The surface this antibody Fv covers on its target, a bacterial YopX protein domain-containing protein, is built from strands and loops. The heavy chain (HC) lies against a loop and its neighbouring tryptophans, while the light chain (LC) meets a patch of mixed charges.

Target sequence: MDKNLNKFIYDRHSNIIFSLQNSRIRGIKFHNKTLTLKPDTLFRYIDNEEKEYTGEICFKNCDLDLCSVLIFNKTLGKGRFMGNAVSLEEFMGSHKDSEFEIITEGYFGNTTTYSGWLWDEGKNPVSAIMYIWNSGNMEYCIDGEI

Starting Fv: VH: QVQLQESGPGLVKPSETLSLTCTVSGFSVSDYMLHWVRQAPGKGLEWLGVISDNGPTKYNTPFTSRLTISVDTSKNQFSLKLSSVTAADTAVYYCARGTLGSLPHWGQGTLVTVSS VL: EIVLTQSPDFQSVTPKEKVTITCRASQSVVTRLHWYQQKPDQSPKLLIKHADELQSGIPSRFSGSGSGTDFTLTINSLEAEDAATYYCQQYKSLPLTFGQGTKLEIK

Co-folded model of the target and the binder:
Amino acid sequence: MDKNLNKFIYDRHSNIIFSLQNSRIRGIKFHNKTLTLKPDTLFRYIDNEEKEYTGEICFKNCDLDLCSVLIFNKTLGKGRFMGNAVSLEEFMGSHKDSEFEIITEGYFGNTTTYSGWLWDEGKNPVSAIMYIWNSGNMEYCIDGEI
Amino acid sequence: QVQLQESGPGLVKPSETLSLTCTVSGFSVSDYMLHWVRQAPGKGLEWLGVISDNGPTKYNTPFTSRLTISVDTSKNQFSLKLSSVTAADTAVYYCARGTLGSLPHWGQGTLVTVSS
Amino acid sequence: EIVLTQSPDFQSVTPKEKVTITCRASQSVVTRLHWYQQKPDQSPKLLIKHADELQSGIPSRFSGSGSGTDFTLTINSLEAEDAATYYCQQYKSLPLTFGQGTKLEIK
């Protein structure tokens, strides 16, 4: 299949190329050691303007056994702090129709963290943290400007 | 089966408080985000607000001083109170369940007429 | 607040024709836009999510497209049962807002 994409390789020791704050991940795929996330938008700031894009985020040479999601059932103000850790592979199966809203993003070494809200079929949202490990490139595959 | 049903008085006098209840079945009100939407006769849809246990409780801007949405978990109900009503508040009122984004489950609606 | 303006307000249509309804947002909603169908004396029914994703149980003659500020709902071959009022709704920001509606009637 022919891809008509602009690819941007992200060096985790450099400044952010695209912001994902408030993006919602609505798709997660894993194929041939590549983890692909599908956010509903990616943001870039050019000349003090926010530009919006569609595209994907690819994590090359990803080991799903080293990737996980922490899902909290209640954080702050309601009952005791409780949560569950699942592998990213398990999360992909059990939450395939969920949206992960990114609030913060962290990059260091071979690790990427996204934290924010997990939205599941009208249920009250819960806090969640996604951990991704990959030893290859992290890449933005941009479809176009919105 | 997910079901929502609005109930309350069909006629309310001007300056009084409109009070409606949504009774739900097939889910617990404490686990889901719950909305009120209204539609004046012959007009479009107007979102009033949303309540949730762990997430936002928000009212549409024109209603922030007059609108209260609340939950009664023991009765598995949520409610709407709109104070100081006028003829402009005459509408069909719907309760709905959904995310902040989409509303796939709606009640049947109940007409409330504000008249002397 | 994000204002959604639909066009046309009203359209009289013939079965089997292709019908196009537009929705314009006052600022970008990315793809965070839904379409609803409301038949007379009924509650609204979700048709299309996220600009272009057909809701389960909705006939394939319905489709959606667009991003940013300009969105389109298309009924590829109109059926008599499609006579209804159609609303777009954005969820980019609160308050949630709906378009004013587009009423389709059968000739």

Numbering runs sequentially along each chain, without an antibody scheme, and residues lacking an HC or LC label are the target's. Every structure and outcome here is computed rather than measured. Each step is made from, and compared with, the reference, meaning the best design so far.

The first step, HC S52F with LC V30K, is expected to weaken the complex greatly. HC Ser52 grazes Asn124, and LC Val30 rests on Thr41 and Ile146. The variant cannot be placed reliably, so we can only suspect crowding by the ring or a charge misplaced on a nonpolar contact.

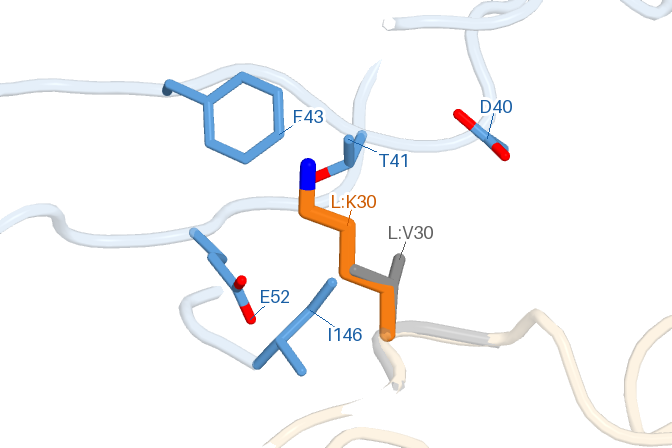
LC V30K laid onto the reference pose near Thr41, Phe43 and Ile146, with the old side chain gray, the new one orange and target residues blue. Dashes in these pictures mark polar contacts in a single prediction; the description keeps to bonds found in a majority of the models.

For the HC D31S and LC H50R variant, predicted binding deteriorates sharply. HC Asp31 bonds to Asn124 backbone to backbone, which serine could also do. LC His50 lies against Arg26 and hydrogen-bonds to Glu99, so an arginine there might be repelled by Arg26, though no dependable pose emerges to check this.

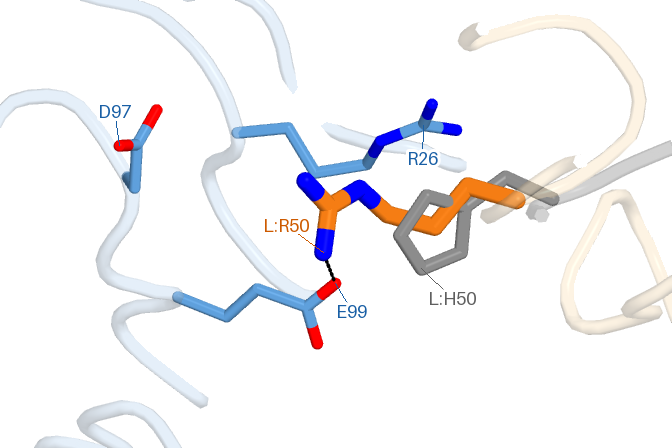
LC H50R beside Arg26, Asp97 and Glu99.

HC S28P with HC K58E makes for a worse predicted binder. Neither position holds a steady contact with the target before or after, so the contacts do not explain the loss.

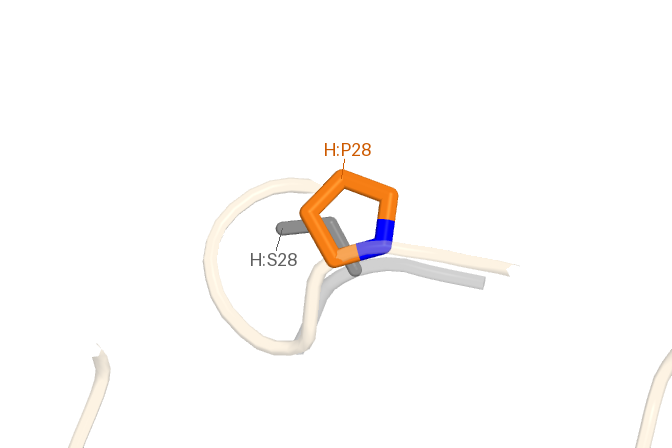
HC S28P, with no target residue near enough to draw.

Consider HC D53Q with LC R32N, which worsens modelled binding severely and leaves the docking uncertain. In the reference, HC Asp53 forms a salt bridge with Lys78, while LC Arg32 pairs with Asp40 and bonds to the Asn22 backbone. Neutral amides can reproduce neither ion pair, and either loss could matter.

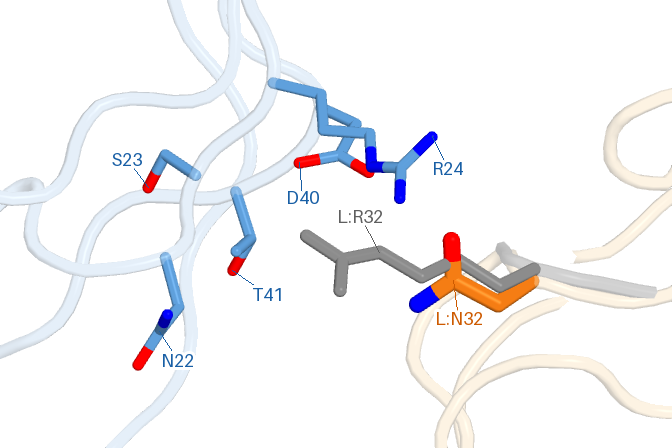
LC R32N laid onto the reference pose near Asn22, Arg24 and Asp40.

HC N54H with LC V30H is expected to weaken the complex greatly. HC Asn54 only brushes Lys74, Lys78 and Asn124, and LC Val30 sits against Thr41 and Ile146. A polar ring may fit poorly at either site, but the model offers no trustworthy new contacts.

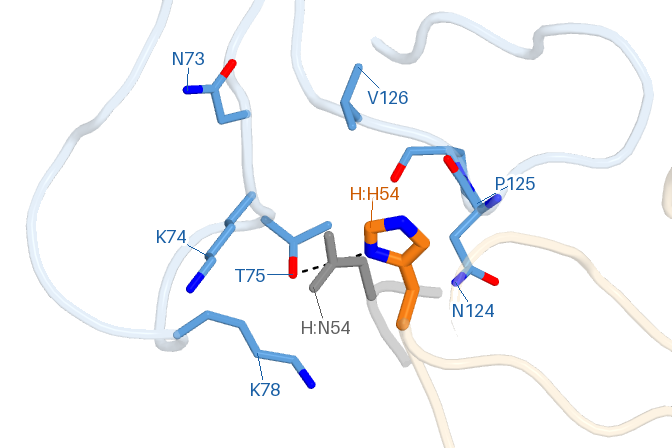
HC N54H among Lys74, Lys78, Asn124 and Pro125.

When LC V30H is paired with HC S30L instead, predicted binding again deteriorates steeply, with no settled pose. HC Ser30 bonds to Asn124 through its backbone, which leucine retains in principle. Suspicion falls on the shared histidine, although neither step isolates it.

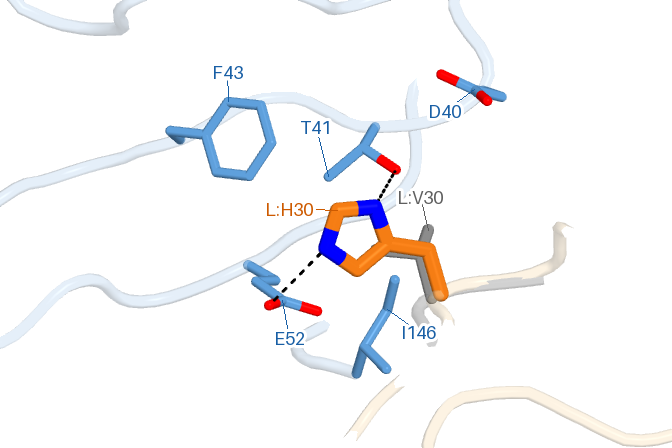
LC V30H near Thr41, Phe43 and Ile146.

LC S28K with LC H50E makes for a far worse computed binder. LC Ser28 hydrogen-bonds to Glu52, and LC His50 touches both Arg26 and Glu99. The new charges look complementary to Glu52 and Arg26, yet no convincing complex forms in the model. Perhaps a residue lying between Arg26 and Glu99 meets repulsion whichever charge it carries.

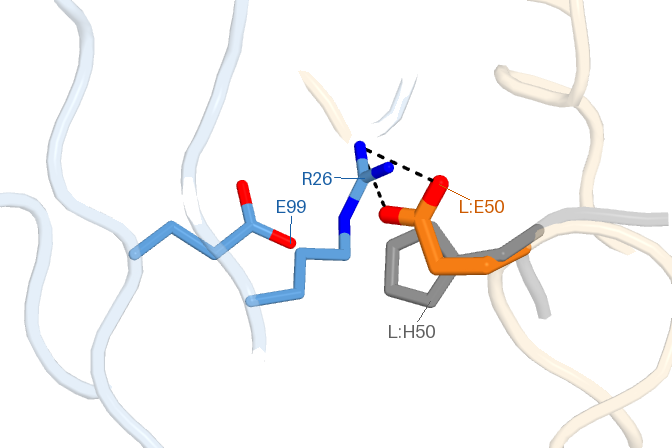
LC H50E with Arg26 and Glu99.

Take HC D53H with LC R32N, which worsens predicted binding heavily. Again the charges that pair with Lys78 and Asp40 go together, and again the Fv finds no reliable seat. Histidine in place of glutamine brings no rescue, and the two positions' shares remain unresolved.

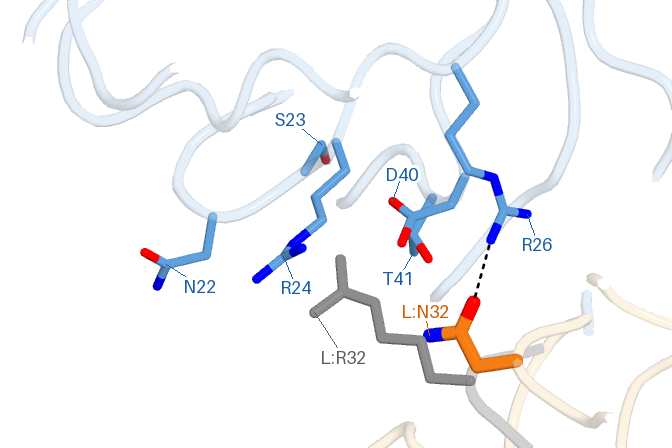
LC R32N near Asn22, Arg24, Arg26 and Asp40.

HC G55D with HC L100F is expected to leave the complex about as strong as before. HC Phe100 leans on Trp119 as the leucine does, and HC Asp55, like the glycine, finds no steady partner. HC Asp53 adds a backbone hydrogen bond to Lys78 without evident benefit, so the starting design remains the reference.

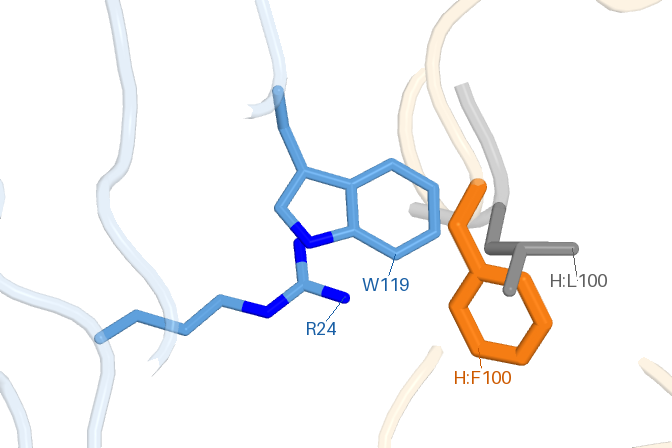
HC L100F beside Arg24 and Trp119.

For the HC G55L and HC L100S variant, predicted binding improves. Where glycine offers nothing, HC Leu55 nestles against Trp117, Trp119 and Pro125, and HC Ser100 still touches Trp119. Nearby, HC Ser52 gains a hydrogen bond to Asn124, HC Asn54 settles against that residue, and HC Asp53 pairs with Lys74. Burying the nonpolar patch plausibly drives the gain, though the edits are not separated. Both enter the new reference.

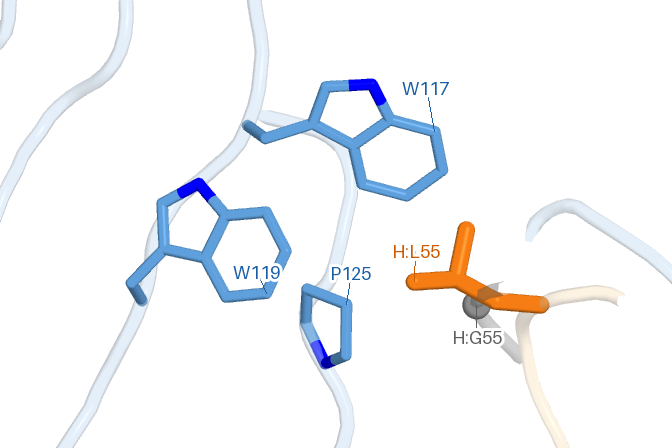
HC G55L with Trp117, Trp119 and Pro125.

LC V30D with LC E53A makes for a much worse modelled binder, with no assured orientation. Aspartate brings a negative charge to the contact with Thr41 and Ile146, close to Asp40 and Glu52. Alanine removes the salt bridge from LC Glu53 to Arg26. Either could contribute.

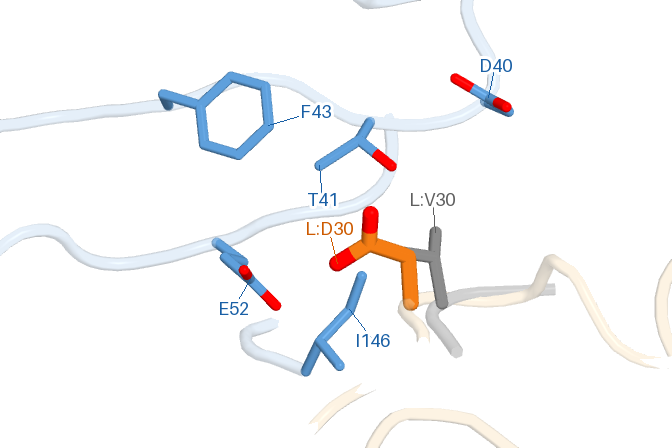
LC V30D near Asp40, Thr41, Glu52 and Ile146.

Consider HC D53E with LC V30I, which improves computed binding. HC Glu53 keeps the salt bridge to Lys74, and LC Ile30 lies on Asp40 and Thr41, where valine lies on Thr41 and Ile146. Each edit adds a carbon while preserving the chemistry, which may refine the fit. Both are carried forward.

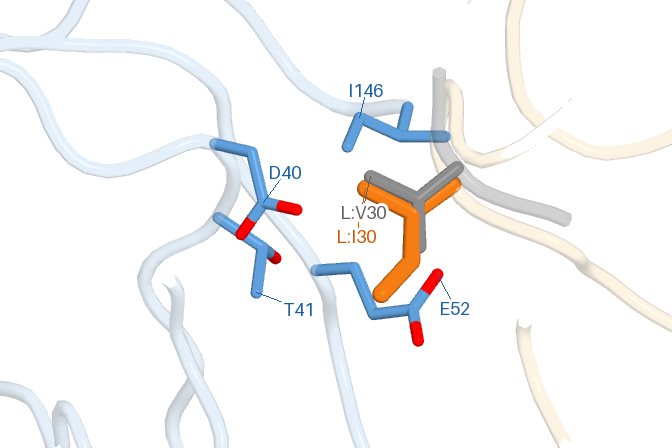
LC V30I beside Asp40, Thr41 and Ile146.

HC D31P with HC N54L is expected to weaken the complex. HC Pro31 keeps the backbone bonds to Asn124. HC Leu54 still touches Asn124 but cannot make the asparagine's hydrogen bond to the Pro125 backbone. HC Ser30 also loses its bond to Asn124, and HC Met33 comes off Trp119 and Pro125, suggesting a wider disturbance. The reference stands.

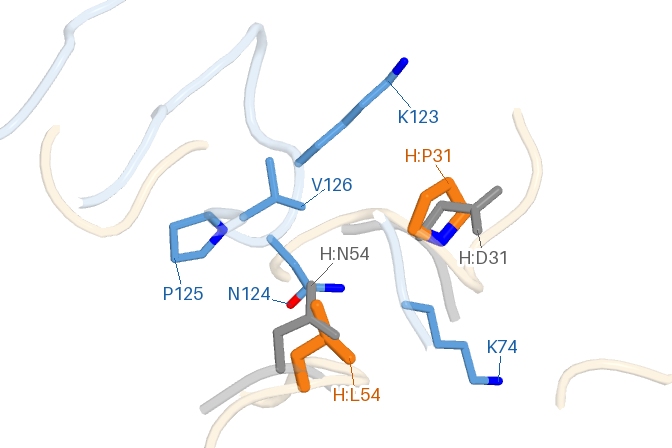
HC N54L and HC D31P near Lys123, Asn124 and Pro125.

With HC G98Y and LC H50Q, predicted binding deteriorates. HC Gly98 only skims Gly122, whereas the tyrosine reaches Trp119, and LC Gln50 keeps the histidine's contacts with Arg26 and Glu99. Hydrogen bonds appear from the HC Met33 backbone to Asn124 and from LC Tyr91 to Arg26. However, HC Leu55 and HC Ser100 lose Trp119, and LC Glu53 loses its bridge to Arg26. The new contacts may simply displace better ones.

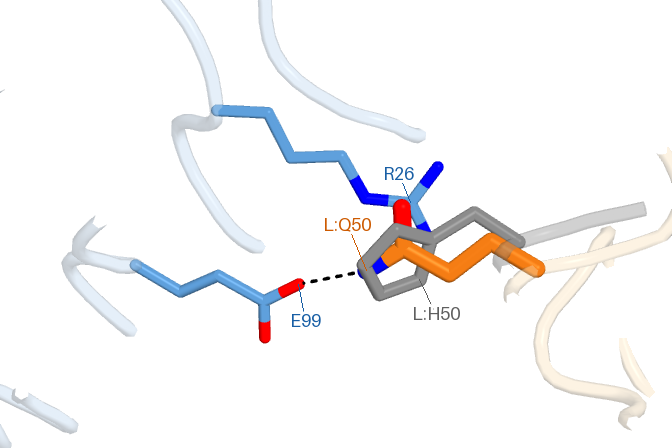
LC H50Q with Arg26 and Glu99.

HC T99A with LC K92R makes for a better predicted binder. LC Lys92 by now scarcely reaches Glu52, whereas arginine, with its broad guanidinium group, bridges to both Glu50 and Glu52. HC Ala99 keeps the threonine's contact with Gly122 but gives up Glu121. HC Ser100 trades Trp119 for a hydrogen bond to Glu99, and LC Arg32 adds one to Asn22. The richer polar network probably helps, and both edits join the reference.

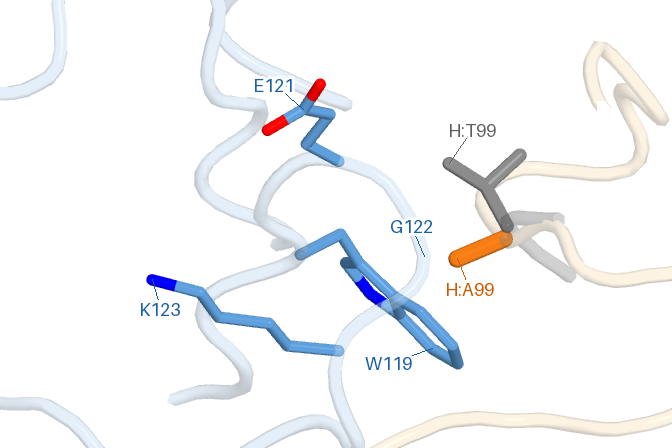
HC T99A near Trp119, Glu121, Gly122 and Lys123.

Take HC Y32Q with LC R32H, which worsens modelled binding drastically. HC Tyr32 lies across Gly122 and Lys123. LC Arg32 bonds to Asn22, pairs with Asp40 and rests on Arg24 despite their like charges. Glutamine lacks the aromatic face, and histidine the reach and dependable charge, but without a credible pose the loss cannot be apportioned.

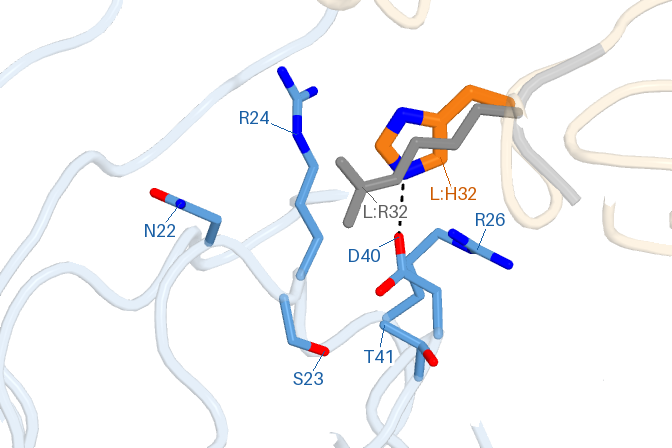
LC R32H near Asn22, Arg24 and Asp40.

The best design overall therefore carries HC D53E, HC G55L, HC T99A, HC L100S, LC V30I and LC K92R. It is predicted to bind far better than the start, through a confidently modelled interface.

Final Fv: VH: QVQLQESGPGLVKPSETLSLTCTVSGFSVSDYMLHWVRQAPGKGLEWLGVISENLPTKYNTPFTSRLTISVDTSKNQFSLKLSSVTAADTAVYYCARGASGSLPHWGQGTLVTVSS VL: EIVLTQSPDFQSVTPKEKVTITCRASQSVITRLHWYQQKPDQSPKLLIKHADELQSGIPSRFSGSGSGTDFTLTINSLEAEDAATYYCQQYRSLPLTFGQGTKLEIK

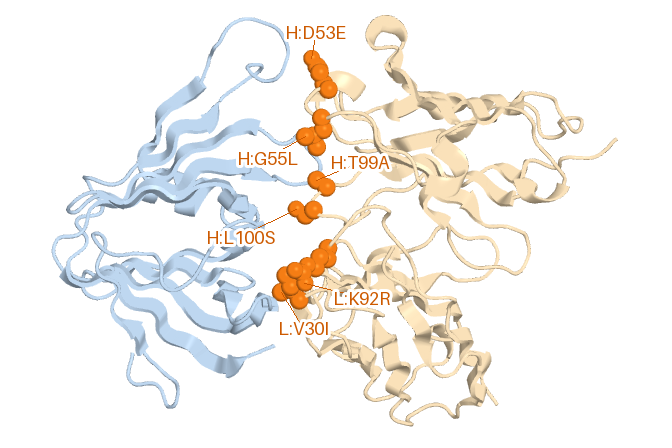
The whole final complex, with the target pale blue, the binder pale orange and side chains that differ from the start as orange spheres.

On the HC side, the predictions favor a nonpolar side chain such as HC Leu55 over Trp117, Trp119 and Pro125, alongside HC Met33. The loop from Gly122 to Pro125 is held by backbone bonds from HC Ser30, HC Asp31 and HC Met33, by the ring of HC Tyr32, and by the small polar side chains of HC Ser52 and HC Asn54. Small residues serve well at HC positions 98 to 100. Every favored design keeps an acid at HC position 53, although its salt bridge is absent from the final model.

On the LC side, they favor a branched aliphatic residue at LC position 30 against Thr41, arginine at LC position 32 for Asp40 and Asn22, and arginine at LC position 92 for Glu50 and Glu52. LC Ser28 supplies a hydrogen bond to Glu52, and LC His50 fits between Arg26 and Glu99. The changes to avoid are a charge or histidine at LC position 30, a full charge at LC position 50, a shorter replacement for LC Arg32, and bulk that competes for Trp119. Since all the edits come in pairs, each of these single-position preferences remains an inference.